A binder for this site on the SUKH-4 immunity protein of a Pseudonocardiaceae toxin-antitoxin system faced a mixed chemical problem. The surface, built from both helices and loops, set aromatic rings among acidic side chains, an arginine and exposed backbone groups. The binder, a helical minibinder of 69 residues, had to cover the nonpolar parts without stranding the polar ones.

Target sequence: MEPLELYEHSLSAPLDDLVVPSVQTMPPASVTSWRLPDADLRAYRRWGLPVIAPSELRPSFDAVIEDEDRVYYRLGTLSHADLVTAADTGTVEGFSTLETATVPRYWVNGSGALLVETAWRWYGVNTALRAAPFDDETYDRLDRFFELVREKDPTVGEDSLWWGLVEGW

Starting binder sequence: MKIYELFELVEELKKLSPEEFRKNMIKVHELIMEKKEEVYESPDATEEDFEEAFEVVRSFRKVFYERRQ

A model of the two together, with the target as the first chain:
Amino acid sequence: MEPLELYEHSLSAPLDDLVVPSVQTMPPASVTSWRLPDADLRAYRRWGLPVIAPSELRPSFDAVIEDEDRVYYRLGTLSHADLVTAADTGTVEGFSTLETATVPRYWVNGSGALLVETAWRWYGVNTALRAAPFDDETYDRLDRFFELVREKDPTVGEDSLWWGLVEGW
Amino acid sequence: MKIYELFELVEELKKLSPEEFRKNMIKVHELIMEKKEEVYESPDATEEDFEEAFEVVRSFRKVFYERRQ
Repeated sequence: MEPLELYEHSLSAPLDDLVVPSVQTMPPASVTSWRLPDADLRAYRRWGLPVIAPSELRPSFDAVIEDEDRVYYRLGTLSHADLVTAADTGTVEGFSTLETATVPRYWVNGSGALLVETAWRWYGVNTALRAAPFDDETYDRLDRFFELVREKDPTVGEDSLWWGLVEGW
Repeated sequence: MKIYELFELVEELKKLSPEEFRKNMIKVHELIMEKKEEVYESPDATEEDFEEAFEVVRSFRKVFYERRQ
């Protein structure tokens, strides 16, 4: 598939057509004990999350993080942050791993199901744009991806991880 | 390459003819991304290191948009 065809495909195709098994990470059975909304659990279990190299997204589904009275589940790492989902609500955040961070937490998605979709579309968009020539439209294509993310998830703004990835491309 | 040198390269892009800009912008972007990756993979990287790397990207992106029209 040509790079710009892959780009358009990544924006519009059903999620089942976007999954790439060689980079797919499925949750272990222990995730069934996590207190998450049913839609989020179904999404994690159906599609998993992509590995995005070199250090952008590494899924693991591997820990329970207790912070005072709140419980989070670690989904993996995203850039320099632990990617976590909150028990009960399923909201997704990044907890910075930088010891000097003045912003210890940042937003990702309003739900796990939206994270799953956004991550697979980003995998495709990022793959496509890395394969295409860098040209006058490259940043417009990245902005269009971010506009799509915001359309599907109104909780996403410029304080989000997704904007950080697009802006720093 | 050092961050201040990347900022200087971005400033030089502003002065190029349209054809020269197109020929040089790809290489300058590659150099910027190499530096950003170096920062992202550094175990000693600070918040200031990340902010400097992002500022170079923002500076490049601003020049890119200004030169399109």

The binder met the target with its second and third helices. Each variant was made from the working design, the best obtained up to that point, and compared with it. All structures and effects on binding were computed, not measured.

## Variant 1: R22Y+R61E

In the starting binder, Arg22 formed a salt bridge with target Asp136, while Arg61 lay against Tyr139, paired with Asp143 and hydrogen-bonded to the Val166 backbone. With R22Y+R61E, predicted affinity decreased sharply. The complex could not be modelled reliably, so new contacts were unknown. Removing two positive charges and adding a negative one probably suited this acidic region poorly.

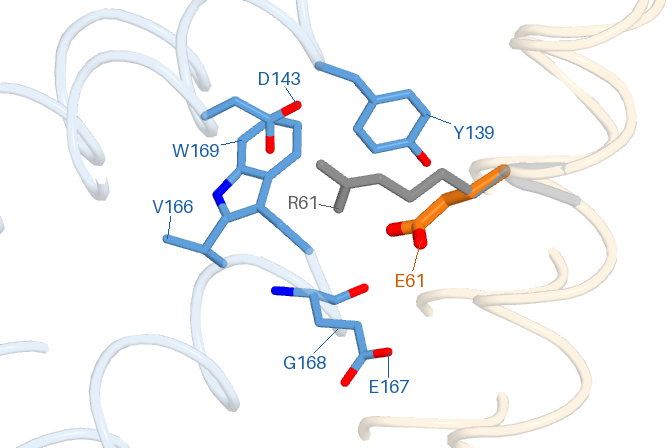
R61E, with the variant laid onto the earlier pose near target Tyr139, Asp143 and Val166; the old side chain is gray, the new one orange and the target blue. These views use one predicted model apiece and draw its polar contacts as dashes; the text goes by what most predictions agree on, which may be fewer bonds.

## Variant 2: E37D+R68K

Binder Glu37 had no persistent partner, whereas Arg68 touched target Asp136, hydrogen-bonded to its backbone and paired with Asp140. E37D+R68K was predicted to boost binding and became the working design. Asp37 now contacted target Pro54 and formed a salt bridge with Arg130, while Lys68 kept the hydrogen bond and the ion pair. The new bridge was a plausible source of the gain, although neither mutation was tested alone.

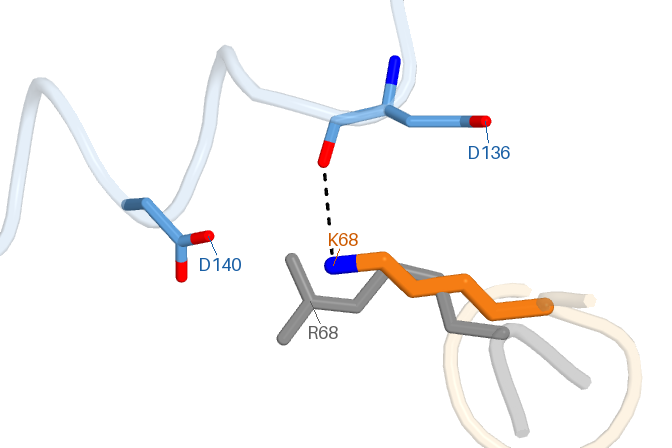
R68K beside target Asp136 and Asp140.

## Variant 3: E47D

E47D shortened a binder glutamate that rested against target Ala101 and hydrogen-bonded to Thr102 and the backbone of both residues. Predicted affinity was essentially unchanged, and the mutation was not kept. Asp47 shifted toward Leu98 and Thr100, bonding to Thr100 and the Ala101 backbone. The loop apparently offered alternative donors to a shorter carboxylate.

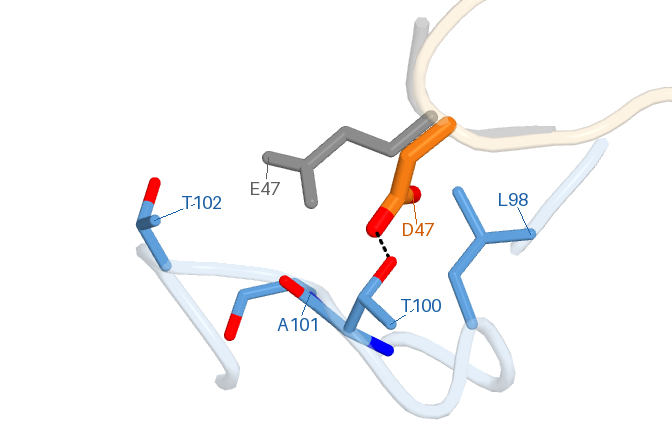
E47D beside target Leu98, Thr100, Ala101 and Thr102.

## Variant 4: P43G+E47D+F50Y

The same shortening of Glu47 was combined with mutations of binder Pro43, a loop residue without lasting target contact, and Phe50, which lay against target His80 and Leu98. P43G+E47D+F50Y left predicted affinity about level, so the working design stood. Gly43 remained uninvolved, Asp47 bonded to the backbone of target Glu99 and Thr100, and Tyr50 kept both ring contacts. Similar interactions seemed to have replaced the old ones.

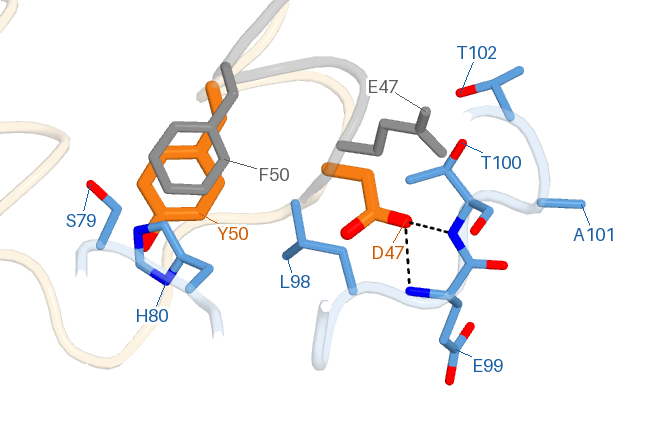
E47D and F50Y near target His80 and the stretch from Leu98 to Thr102.

## Variant 5: R22F+M33Y

R22F+M33Y replaced the binder arginine paired with target Asp136 and the methionine resting on Trp169. The variant was predicted to diminish binding. Phe22 touched Asp136 but could not pair with its charge. Tyr33 left Trp169 to hydrogen-bond with target Arg130, which lost its bridge to binder Asp37. The lost ion pairs may have outweighed the added contacts.

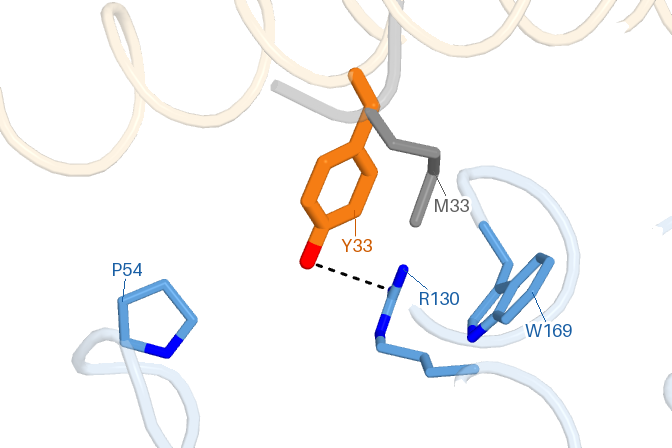
M33Y among target Pro54, Arg130 and Trp169.

## Variant 6: F54R+R61N

Binder Phe54 covered target Glu167 and Gly168, and Arg61 engaged Tyr139, Asp143 and Val166. F54R+R61N brought a large decrease in predicted affinity, and no dependable binding arrangement emerged. Arginine may have covered the glycine less well than a flat ring, and asparagine lacked the reach and charge of Arg61, but their effects could not be separated.

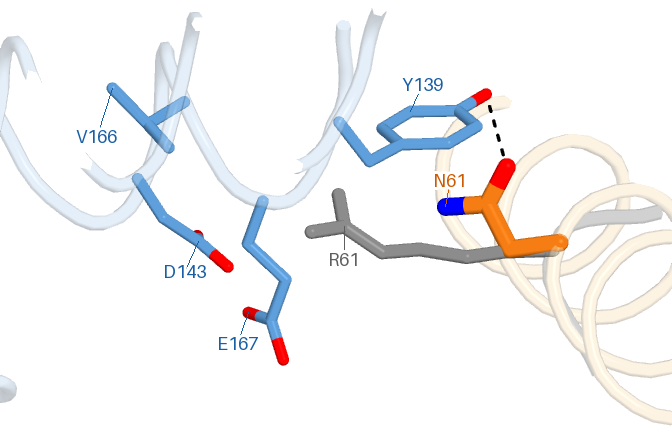
R61N near target Tyr139, Asp143, Val166 and Glu167.

## Variant 7: M33E+F64G

M33E+F64G altered the binder methionine on target Trp169 and the phenylalanine spanning Phe134, Asp136 and Tyr139. Predicted affinity decreased greatly. Gly64 made no stable contact, and Glu33 paired with target Arg130 while binder Asp37 lost both that partner and Pro54. One salt bridge had thus replaced another, probably leaving the lost nonpolar cover uncompensated. Glycine also tends to destabilize helices.

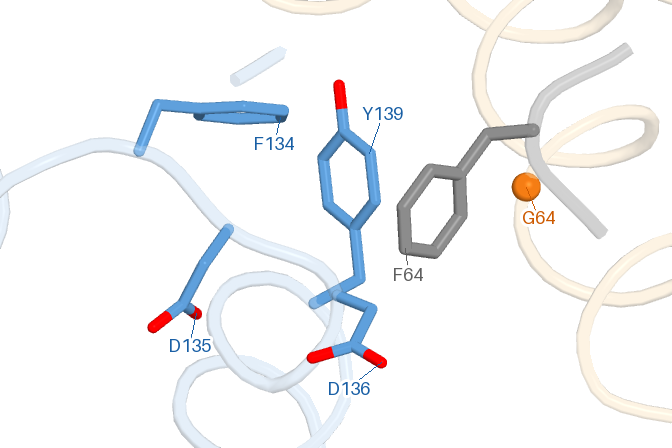
F64G beside target Phe134, Asp135, Asp136 and Tyr139.

## Variant 8: Y40T+F60A

Binder Tyr40 leaned on target Glu56, and Phe60 sat against Phe134 and Tyr139. Y40T+F60A was predicted to diminish binding severely. Thr40 only grazed Pro54 and Ser55, and Ala60 no longer reached the target. Uncovering the target's aromatic pair was a likely cost, although the smaller residue at position 40 may have contributed.

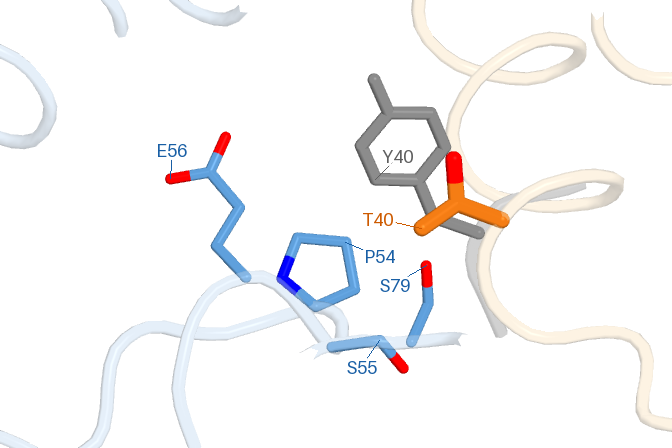
Y40T near target Pro54, Ser55, Glu56 and Ser79.

## Variant 9: Y40E+F50T+K68N

Y40E+F50T+K68N changed the binder residues contacting target Glu56 (Tyr40), His80 and Leu98 (Phe50), and Asp136 and Asp140 (Lys68). Predicted affinity decreased. Glu40 found no regular partner, Thr50 merely brushed His80, and Asn68 kept only marginal contact with Asp136. The loss of ring contacts and of the bridge to Asp140 could each have mattered.

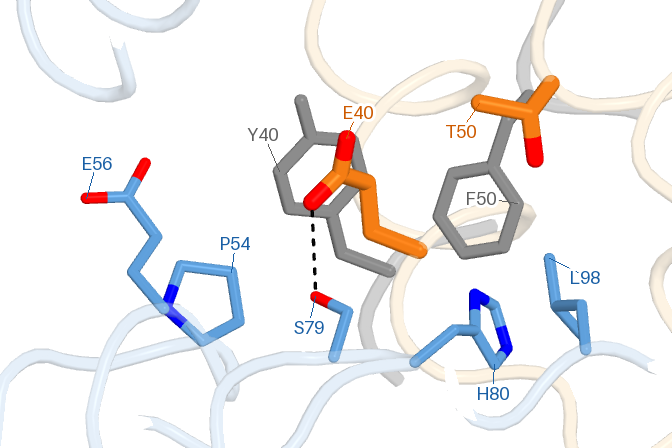
Y40E and F50T near target Glu56, Ser79, His80 and Leu98.

## Variant 10: Y40E

On its own, Y40E replaced the binder ring lying against target Glu56. This too was predicted to diminish binding. Glu40 contacted Ser79 instead, perhaps because like charges kept it from Glu56. Here the decrease could be assigned to a single mutation.

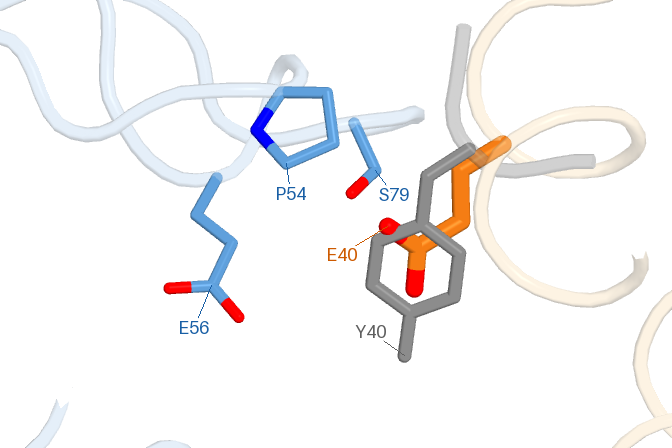
Y40E among target Pro54, Glu56 and Ser79.

## Variant 11: H29I+D37L+F64R

Binder His29 touched target Phe134 and Trp169, Asp37 engaged Pro54 and Arg130, and Phe64 covered Phe134, Asp136 and Tyr139. Under H29I+D37L+F64R, predicted affinity decreased steeply, and the binder could not be placed with any certainty. Leucine could not pair with Arg130, and arginine brought charge to a largely aromatic patch, but no one mutation could be blamed.

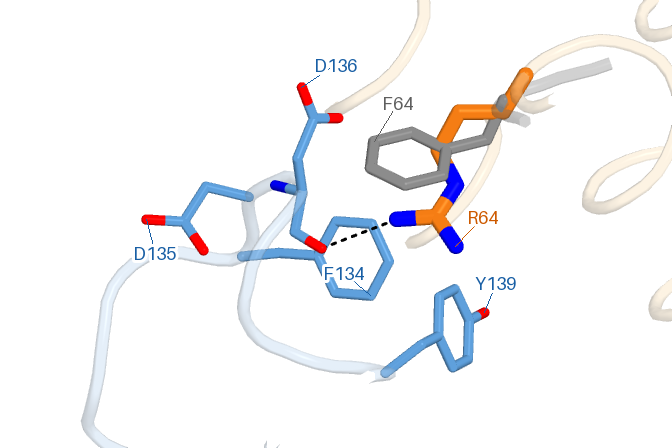
F64R near target Phe134, Asp135, Asp136 and Tyr139.

## Variant 12: K15T

K15T lay in the binder's first helix, where Lys15 had no sustained contact with the target. Predicted affinity increased, and the variant became the working design. Thr15 made no such contact either, so the interface did not explain the gain.

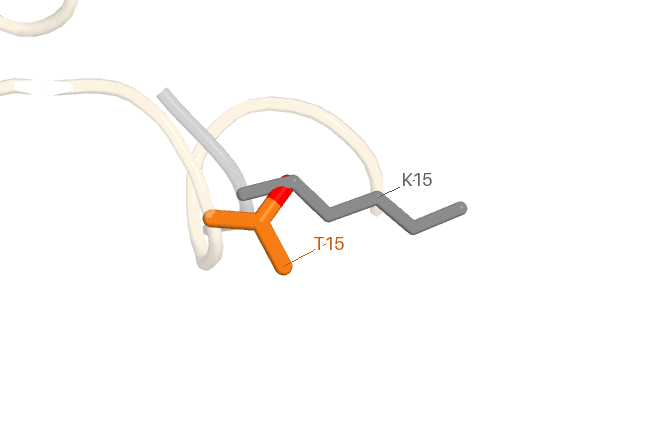
K15T, with no target residue close enough to be drawn.

## Variant 13: Y40Q+R61K+Y65F

At this stage binder Tyr40 touched target Glu56, Arg61 and Tyr65 both lay against Tyr139, and Arg61 bonded to the Val166 backbone. Y40Q+R61K+Y65F was predicted to boost binding, and all three mutations were carried forward. Gln40 made light contact with Pro54, Ser55, Glu56 and Ser79. Lys61 and Phe65 stayed on Tyr139, with the lysine now bonding to the Glu167 backbone. Unlike the earlier replacements at position 61, lysine preserved length and positive charge, which may explain why it was tolerated, though the source of the gain was unresolved.

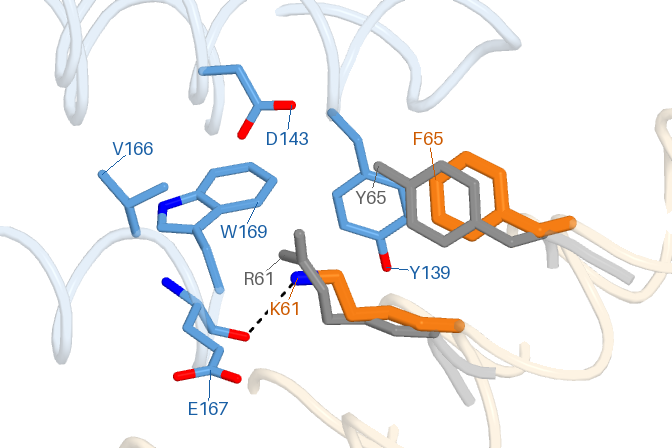
R61K and Y65F around target Tyr139, Asp143, Val166 and Glu167.

## Variant 14: E47A+K61T

E47A+K61T shortened binder Glu47, hydrogen-bonded to target Thr102, and Lys61, which engaged Tyr139 and the Glu167 backbone. A large decrease in predicted affinity followed. Ala47 touched only Leu98, and Thr61 hydrogen-bonded to Tyr139 but no longer reached Glu167. Alanine, unlike aspartate, offered the loop no side-chain acceptor, and position 61 had again lost its charge; either could have been costly.

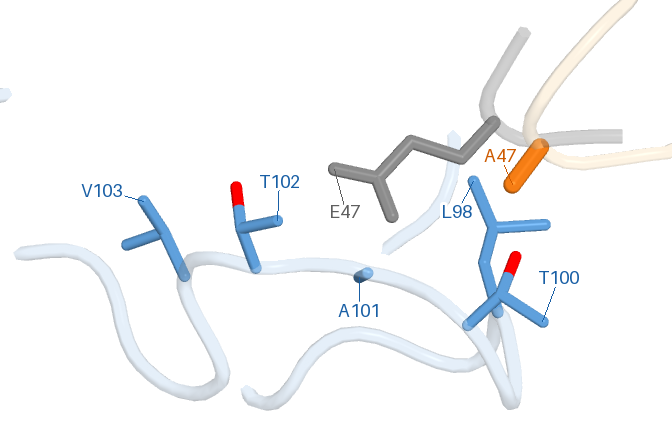
E47A beside target Leu98 and the loop from Thr100 to Val103.

## Variant 15: F50Y+R58Q

Binder Phe50 contacted target Ser79, His80 and Leu98, while Arg58 had no consistent partner. With F50Y+R58Q, predicted affinity increased, giving a new working design. Tyr50 remained against His80 and Leu98, and Gln58 hydrogen-bonded to the Glu167 backbone. Binder Gln40 also settled against target Glu56, and Phe54 against Trp163. F50Y had appeared in variant 4 without net benefit, which hinted at a role for Gln58, but the backgrounds differed.

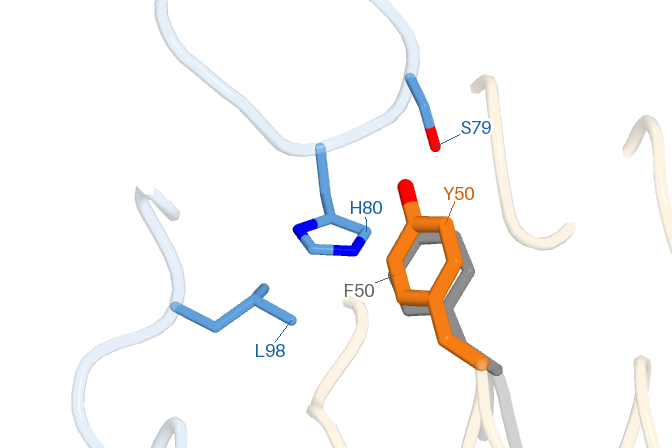
F50Y beside target Ser79, His80 and Leu98.

## Variant 16: M33Y+K36Y+Q40H

Binder Met33 rested on target Trp169, Lys36 bonded to the Gly168 backbone, and Gln40 bonded to the Pro54 backbone while touching Ser55 and Glu56. M33Y+K36Y+Q40H was predicted to diminish binding markedly. Tyr36 only skimmed Gly164 and Gly168, His40 turned to hydrogen-bond with Ser79, and Tyr33 again engaged Arg130 as the bridge from Asp37 disappeared. The new bonds probably did not repay the lost backbone bonds and ion pair.

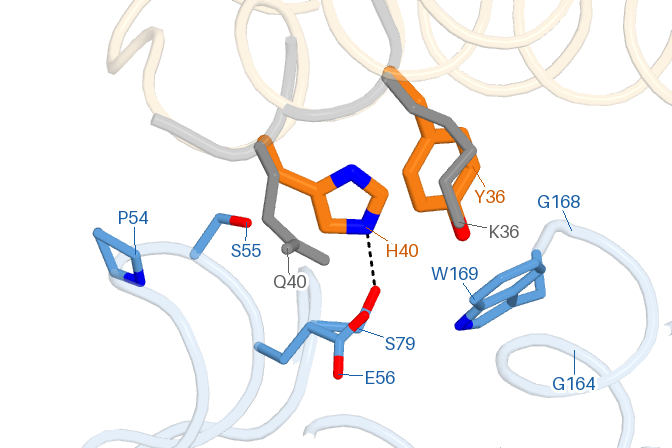
Q40H and K36Y near target Pro54, Glu56, Ser79, Gly164 and Gly168.

## The resulting design

The best design overall was variant 15, carrying K15T+E37D+Y40Q+F50Y+R58Q+R61K+Y65F+R68K. Its predicted affinity was far higher than that of the starting binder, and its interface was modelled with confidence.

Final binder sequence: MKIYELFELVEELKTLSPEEFRKNMIKVHELIMEKKDEVQESPDATEEDYEEAFEVVQSFKKVFFERKQ

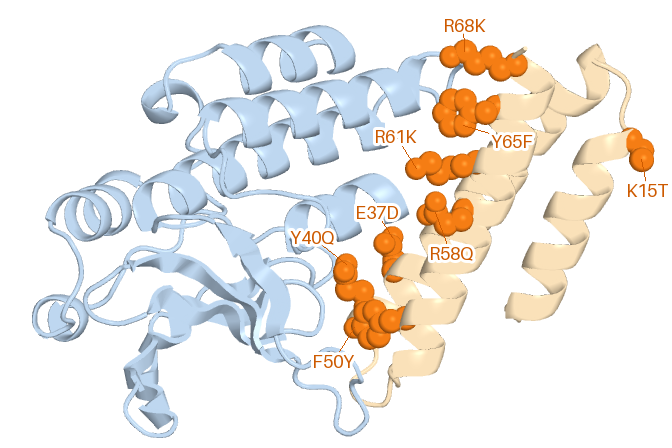
The final complex, with the target pale blue, the binder pale orange and the side chains that differ from the start shown as orange spheres.

The predictions favored a nonpolar centre, though much of the evidence came from combined mutations. Binder Phe60, Phe64 and Phe65 covered target Tyr139, the first two joining Met25 and His29 on Phe134. His29 and Met33 met Trp169, Phe54 covered Trp163 and Gly168, and an aromatic ring at position 50 suited His80 and Leu98.

Around this centre, they favored long, positive side chains at binder positions 22 and 68 near target Asp136, at 61 near Glu167, and at 36 for the Gly168 backbone. Carboxylates suited position 37, where aspartate paired with Arg130, and position 47, where either acid bonded to the loop around Ala101. Glutamines at 40 and 58 supplied neutral hydrogen bonds to the target backbone.

The changes to avoid, by the same predictions, were shrinking or charging the central rings, placing a short or acidic residue at 61, putting glutamate at 40 near target Glu56, and replacing Met33 with residues that competed with Asp37 for Arg130.